# Side-chain swaps in a nanobody against a cyanobacterial kinase

The target was a serine/threonine kinase protein from Cyanophyceae, possibly a single domain of it: MITLSLMNPAQGTSIRDWSFTEETVIRIGRAPDNEVVLLSSVVSRHHVELRRERAHWEIFSLGANGTFIDGEQVTDQAKLMDGATIRLAASGPIIQVKIDHP

The starting nanobody, numbered sequentially along its chain, was: QVQLVESGGGLVQAGDSLRLSCAASGRTLSKYLFGWFRQALGKEREFVAVILWGEGDTYYTDSVKGRFTISRDNAKNTVYLQMNSLKPEDTAVYYCARDGGGGYYTGDLQSFYAYWGQGTQVTVSS

Predicted starting complex, target first:
């Protein structure tokens, strides 16, 4: 199971959570066909894709304004670790990641 | 001071169309989310539709997809809700709302809207 939490950076609290148990691809972006829809002008319509590999999750950065994990920009793809912080664009939404392994 | 004024409500028959308008005060609307919510008698207020003004992206509750369209007009500072194929269950007071600009990005949660209009009644008879 993977849980994505939209964070309020001023208060450090979760605004909204999405939990996925059976999905192997999770899309994040401004367009309505994403699993996580974030309505922000700095977020691309299809900005981030998370894919479940056998033992781990990978994150793919597709957005024009970039994607940042724990403050470092993803150039193409990266392994997504439990507890990672994803930021869409330099000034955009912040997503906290929780990965529960069976 | 932010003001939202809804208009265009009325009594119609099932199958009819109505267009609601929400006149918004203020400048630099591009960053804001504008939503329509509705409240039927004896029920909680529920999300209908939202638009990100600047980019034009929209999101709808499932029961209105394909029937309702949210849009905006930059020149008139106005948000619209075009309601087609109306059903008796669409009967409600319809509210226009704008978010507070705090960057929360989710448009279907009414608690994130800071400014609300007074509402306009839509009644759909069978």
């Amino acid at each position: 199971m993977i849980t994505l939490s939209l964070m309020n950076p001023a208060q450090g609290t979760s605004i909204r959570d999405w939990s996925f148990t059976e999905e192997t691809v999770i899309r994040i972006g401004r367009a309505p066909d994403n699993e996580v829809v974030l309505l922000s002008s700095v977020v691309s319509r299809h900005h981030v894709e998370l894919r479940r590999e056998r033992a781990h999750w990978e994150i793919f950065s597709l957005g024009a304004n970039g994607t940042f994990i724990d403050g470092e920009q993803v150039t193409d793809q990266a392994k997504l670790m439990d507890g990672a912080t994803i930021r869409l664009a330099a000034s955009g939404p912040i997503i906290q990641v929780k990965i529960d392994h069976p | 001071q932010v003001q939202l004024v809804e208009s265009g409500g009325g009594l119609v028959q099932a199958g009819d169309s109505l267009r609601l308008s929400c006149a918004a005060s203020g400048r630099t609307l591009s960053k804001y989310l504008f939503g329509w919510f509705r409240q039927a008698l004896g029920k909680e207020r529920e999300f209908v539709a939202v638009i990100l003004w600047g980019e034009g992206d929209t999101y709808y509750t499932d029961s209105v997809k394909g029937r309702f369209t949210i849009s905006r007009d930059n020149a008139k500072n106005t948000v619209y809700l075009q309601m087609n194929s109306l059903k008796p269950e669409d009967t409600a007071v319809y509210y226009c709302a704008r978010d507070g600009g705090g960057g929360y990005y989710t448009g279907d949660l009414q608690s994130f809207y800071a400014y609300w209009g007074q509402g306009t009644q839509v009644t759909v008879s069978s």

All structures and outcomes were computed, and none was confirmed by experiment.

## Y105N and D108G

The first template was the starting design. Its Y105, in CDR3, lay against target L38, L39, S40 and P93 and made a backbone hydrogen bond to L39, while its D108 formed a salt bridge with target R16. Given Y105N and D108G, the model expected diminished binding. The mutant could not be placed reliably, and the loss of either the ring or the charge could have been responsible.

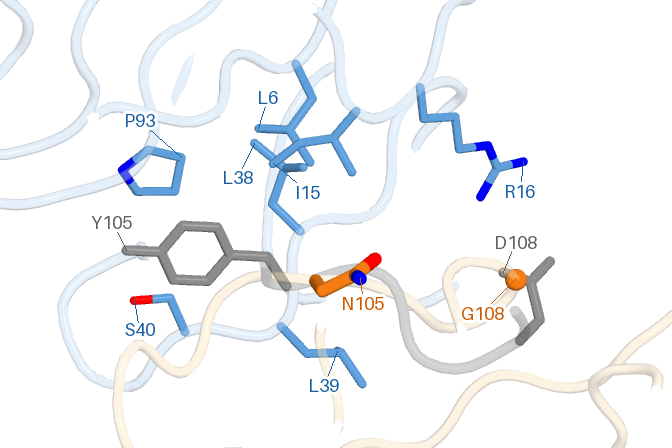
Y105N and D108G near target R16, L38, L39 and P93, with old side chains gray, new ones orange and target residues blue. Each close-up shows one of several predicted models, with close polar atoms joined by dashes; some don't hold up in repeat predictions, and the text doesn't count them.

## V50N

Binder V50, in CDR2, rested on target L39. With V50N, the complex was predicted to be less stable. Asparagine only grazed L39, probably because a polar amide is a poor partner for leucine. Binder Y104 traded target I15 for L39, binder L52 left target S40, and binder E55 lost its salt bridge to target R30.

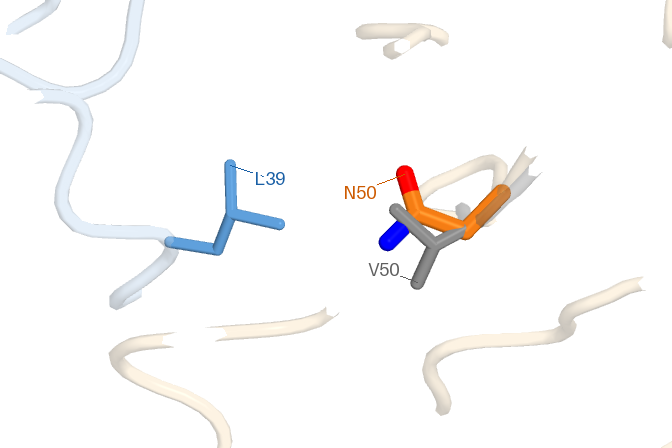
V50N beside target L39.

## D57Y and Y105V

Binder D57, in CDR2, formed salt bridges with target R30 and R45, and binder Y105 covered the patch around target L38 and P93. D57Y and Y105V together made predicted binding far worse. No dependable arrangement emerged, plausibly because tyrosine could not balance the arginines' charge, valine could not fill the ring's space, or both.

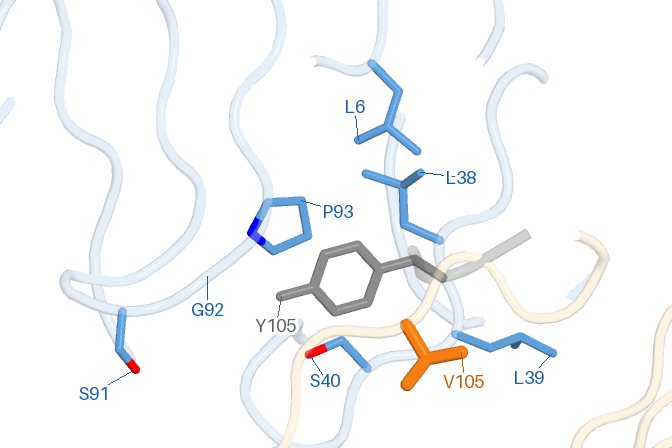
Y105V among target L6, L38, L39, S40 and P93.

## E55D and D57N

Binder E55 touched target S41 and paired with R30, the arginine it shared with binder D57. With E55D and D57N, the modelled binder held the target much less firmly. Its position became uncertain. Although conservative, these swaps shortened one acid and neutralized the other, suggesting that reach or charge mattered here.

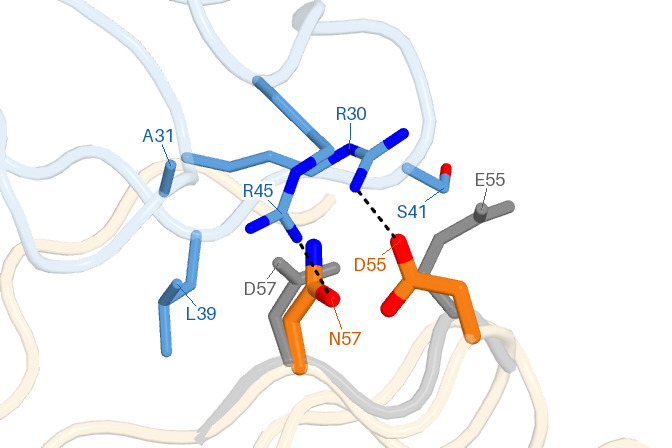
E55D and D57N near target R30, S41 and R45.

## E55A

This mutant removed only the binder glutamate that contacted target R30 and S41. Once E55A was introduced, the binder was expected to bind more loosely. The model found no convincing placement, so D57 apparently could not compensate for its missing neighbor.

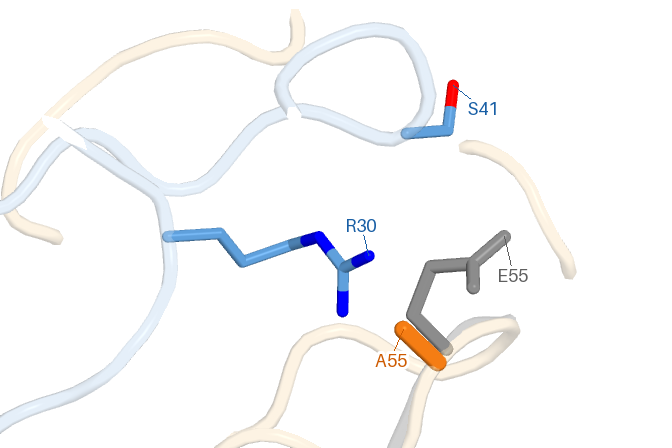
E55A beside target R30 and S41.

## D57W

Here only the binder aspartate bridging target R30 and R45 was replaced. Given D57W, the model expected greatly diminished binding. The complex was poorly defined. Tryptophan can stack against arginine, but it seemed no substitute for a compact, negatively charged group.

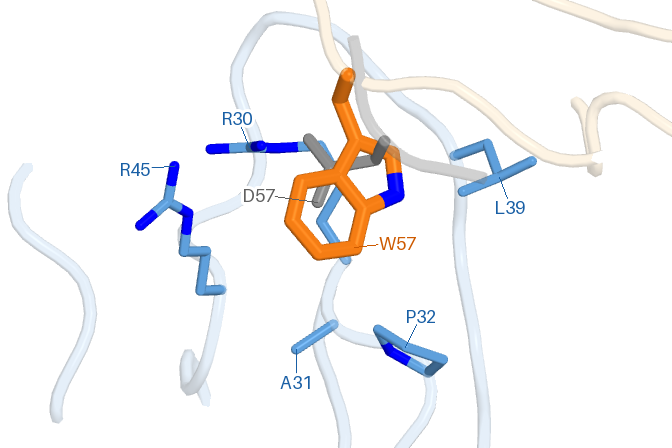
D57W near target R30, P32 and R45.

## K31D

Binder K31, in CDR1, had no consistent contact with the target. With K31D, the complex was predicted to be more stable, and this mutant became the template. Aspartate hydrogen-bonded to target S41, and binder L52 gained contact with target R30. A short hydrogen-bond acceptor probably suited the serine better than a long, flexible lysine.

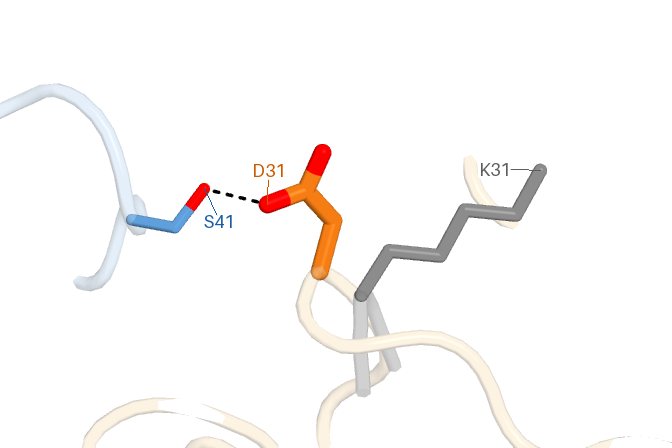
K31D beside target S41.

## T106V and S111N

In CDR3 of the template, T106 lay on target W18, whereas S111 had no regular partner. T106V and S111N made predicted binding better, and both were carried forward. Valine stayed on W18, and asparagine made no lasting contact. Exchanging a hydroxyl for a methyl may have suited the tryptophan surface, but neither swap was tested alone.

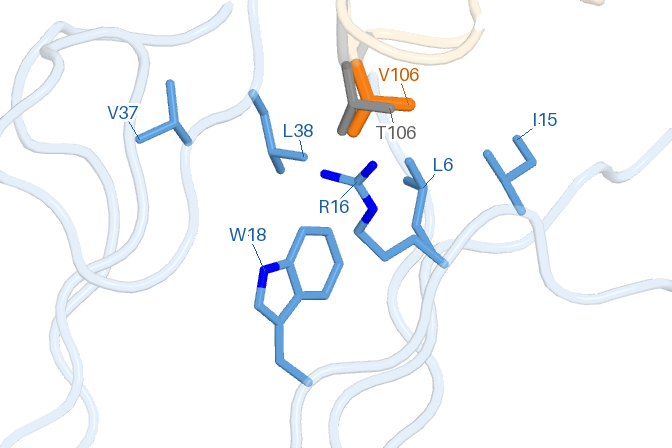
T106V near target L6, R16 and W18.

## E55Q and D57M

Binder E55 and D57 still supplied the salt bridges to target R30 and R45. With E55Q and D57M, the modelled binder held the target far less firmly. No trustworthy pose remained. Glutamine preserved the shape of glutamate, but both charges were gone, consistent with a need for acids opposite these arginines.

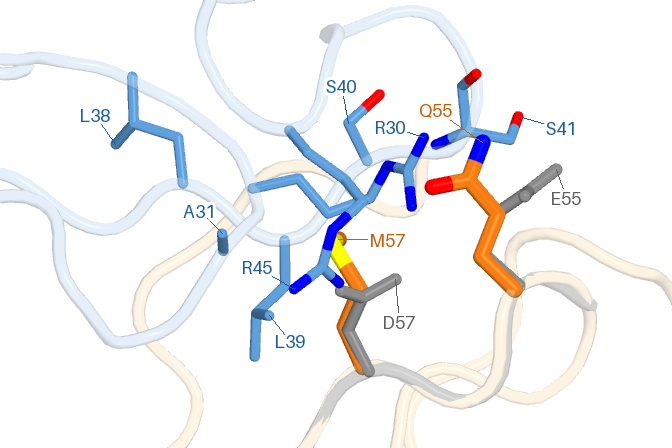
E55Q and D57M near target R30, S41 and R45, with the mutant laid onto the template's pose.

## T28I

Binder T28, in CDR1, made no sustained contact with the target. Once T28I was introduced, the binder was expected to bind about as before, and the template was retained. Isoleucine likewise found no partner, so its added hydrophobic surface presumably had nothing to cover.

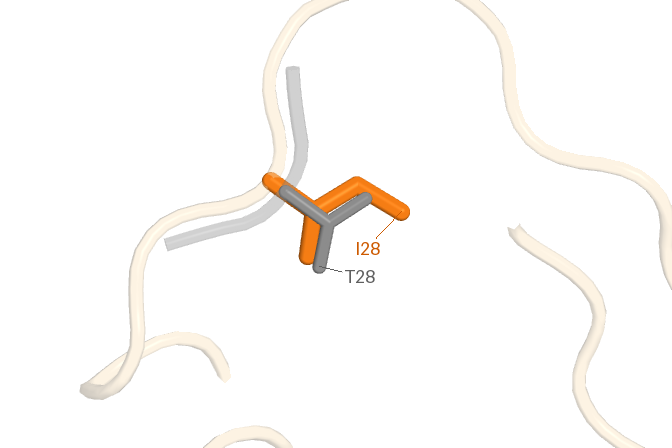
T28I, with no target residue close enough to be drawn.

## Y105R and V106Q

In this template, Y105 touched target L6, L38, S40 and P93 and kept its backbone bond to L39, while V106 lay on target W18. Given Y105R and V106Q, the model expected sharply diminished binding. It could not settle on a complex. Placing charged and polar groups against this largely nonpolar surface was probably costly, although their separate effects were unknown.

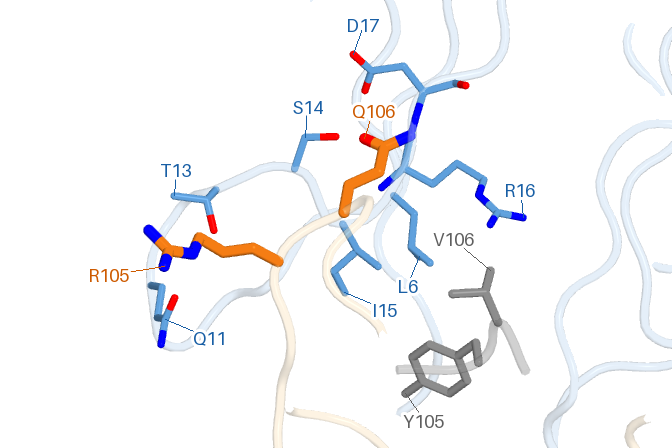
Y105R and V106Q near target L6, I15 and R16, with the mutant laid onto the template's pose.

## S30I and L33Y

In the binder's CDR1, S30 brushed target S41 and L33 sat against target L39. With S30I and L33Y, the complex was predicted to be much less stable. Its geometry was unresolved. Both side chains grew, so crowding near L39 or S41 was a possible cause.

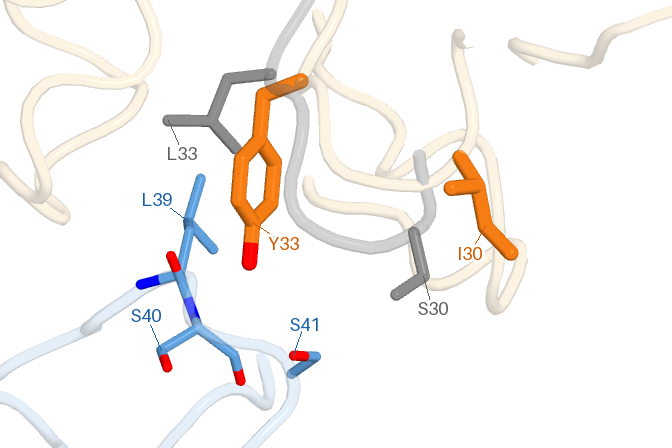
S30I and L33Y near target L39, S40 and S41.

## T58S and D108E

Binder T58, in CDR2, only skimmed target P32, and binder D108 paired with target R16. T58S and D108E made predicted binding better, and both entered the template. Serine remained marginal to P32, glutamate kept the salt bridge, and binder Y59 gained contact with target L39. The longer acid may have reached R16 more comfortably, or the smaller serine may have let Y59 settle.

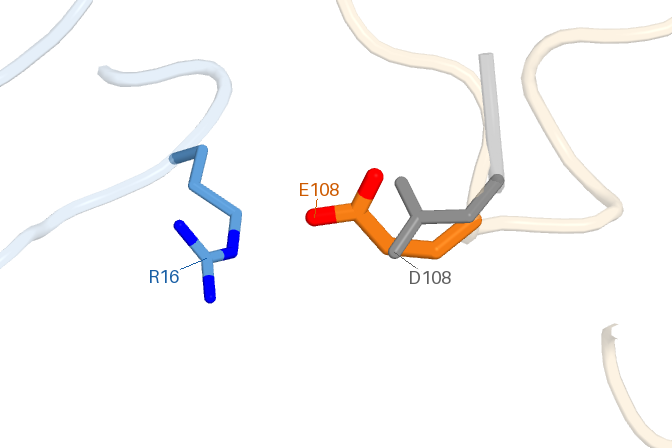
D108E beside target R16.

## Y105L and E108D

Binder Y105 occupied the patch formed by target L6, L38, S40 and P93, and binder E108 paired with target R16. With Y105L and E108D, the modelled binder held the target far less firmly. The salt bridge and the backbone bond to target L39 survived, but leucine no longer touched L38. Binder V106 lost a contact it had acquired with target L6, and binder D31 lost its bond to the backbone of target S41. Leucine may have been too small to replace the ring, though the shorter acid could also have contributed.

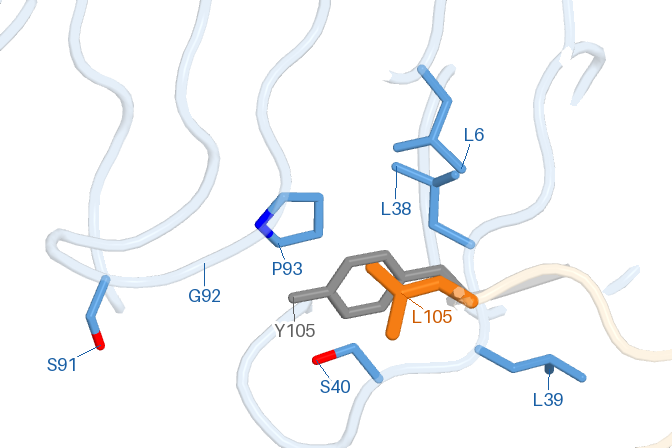
Y105L among target L6, L38, S40 and P93.

## D31K and L109F

Binder D31 hydrogen-bonded to target S41, including its backbone, while binder L109, in CDR3, scarcely reached target I15. Once D31K and L109F were introduced, the binder was expected to bind more loosely. Phenylalanine lay against target R16, but lysine had no stable partner and binder L52 left target R30. Because this undid the gains seen with K31D alone, the lysine was the likelier cause.

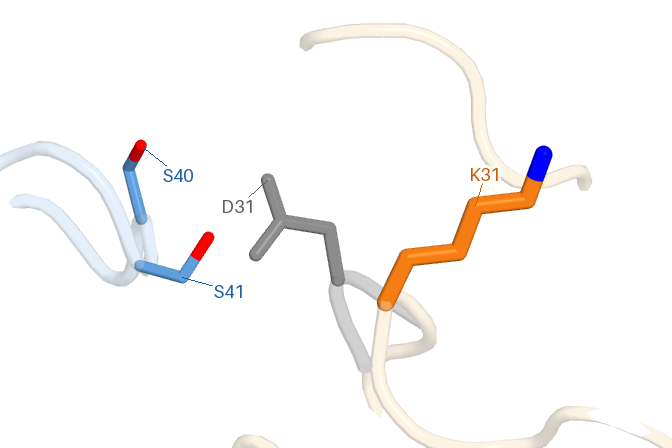
D31K near target S40 and S41.

## V50L and F112W

Binder V50 contacted target L39, and binder F112, in CDR3, contacted target I15. Given V50L and F112W, the model expected greatly diminished binding. The mutant had no well-defined position on the target. Both swaps kept hydrophobic character but added bulk, suggesting that at least one site had little spare room.

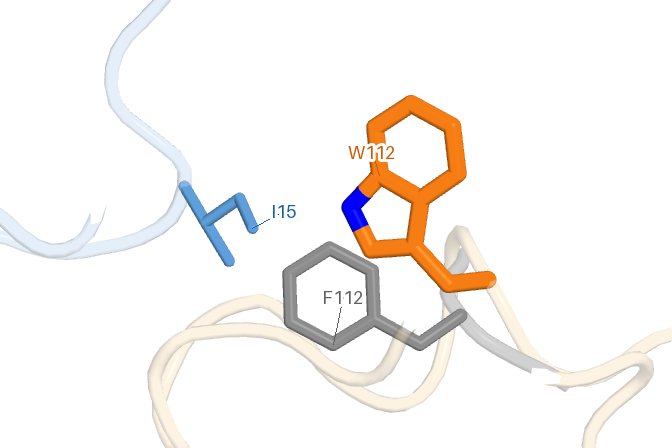
F112W beside target I15, with the mutant laid onto the template's pose.

## Y104D

Binder Y104, in CDR3, also lay against target I15. With Y104D, the complex was predicted to be far less stable. Aspartate made no persistent contact, probably because a short, charged group could not cover the isoleucine as the ring had.

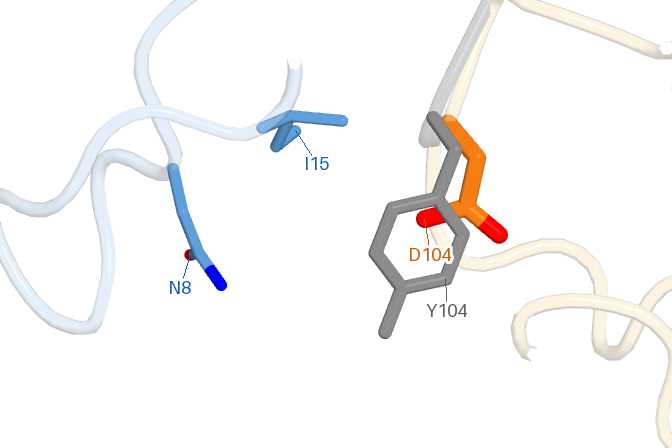
Y104D near target N8 and I15.

## S58D and E108D

Binder S58 lay at the edge of target P32, and binder E108 formed the salt bridge with target R16. S58D and E108D made predicted binding worse. Both contacts persisted, but binder V106 again lost target L6. That loss accompanied both mutants containing E108D, hinting that the longer acid helped position CDR3, although the swap was never isolated.

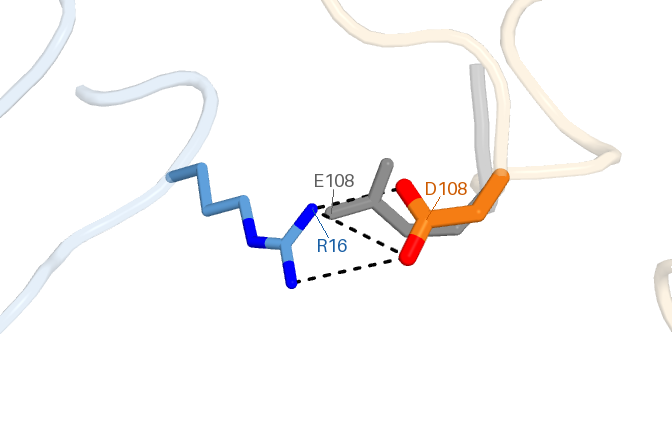
E108D beside target R16.

## What the target favored

The best design carried K31D, T58S, T106V, D108E and S111N. It was predicted to bind far better than the starting nanobody, with a confidently modelled interface.

Its sequence was: QVQLVESGGGLVQAGDSLRLSCAASGRTLSDYLFGWFRQALGKEREFVAVILWGEGDSYYTDSVKGRFTISRDNAKNTVYLQMNSLKPEDTAVYYCARDGGGGYYVGELQNFYAYWGQGTQVTVSS

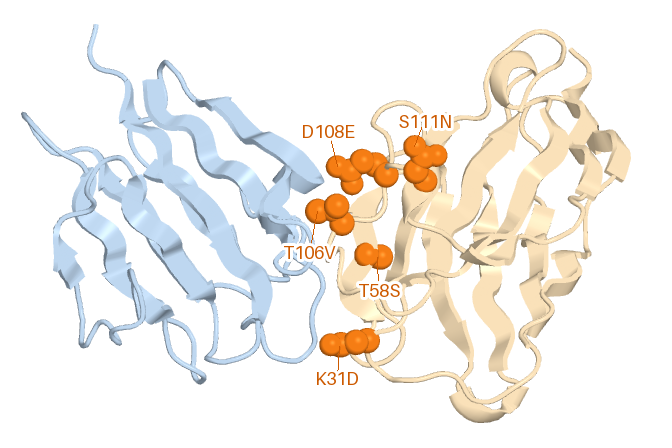
The final complex, with the target pale blue, the binder pale orange and side chains that differ from the start shown as orange spheres.

The predictions favored acids at binder positions 55 and 57, facing target R30 and, for 57, also R45. They favored aspartate at 31 for hydrogen bonding to target S41, and an acid at 108, tentatively glutamate, opposite target R16.

Nonpolar contacts carried much of the remainder. Binder L33, V50, L52 and Y59 gathered around target L39, while binder Y104 and F112 covered target I15. Tyrosine appeared preferable at 105, spanning target L6, L38, S40 and P93, although every replacement came with a second swap. Valine at 106 was compatible with target L6 and W18.

The predictions argued against neutralizing the CDR2 acids, restoring lysine at 31, or putting short polar side chains at 50 or 104. Less certainly, they discouraged replacing the ring at 105 or adding bulk at 30, 33, 50 or 112. Extra hydrophobicity at 28, away from the target, offered no predicted benefit.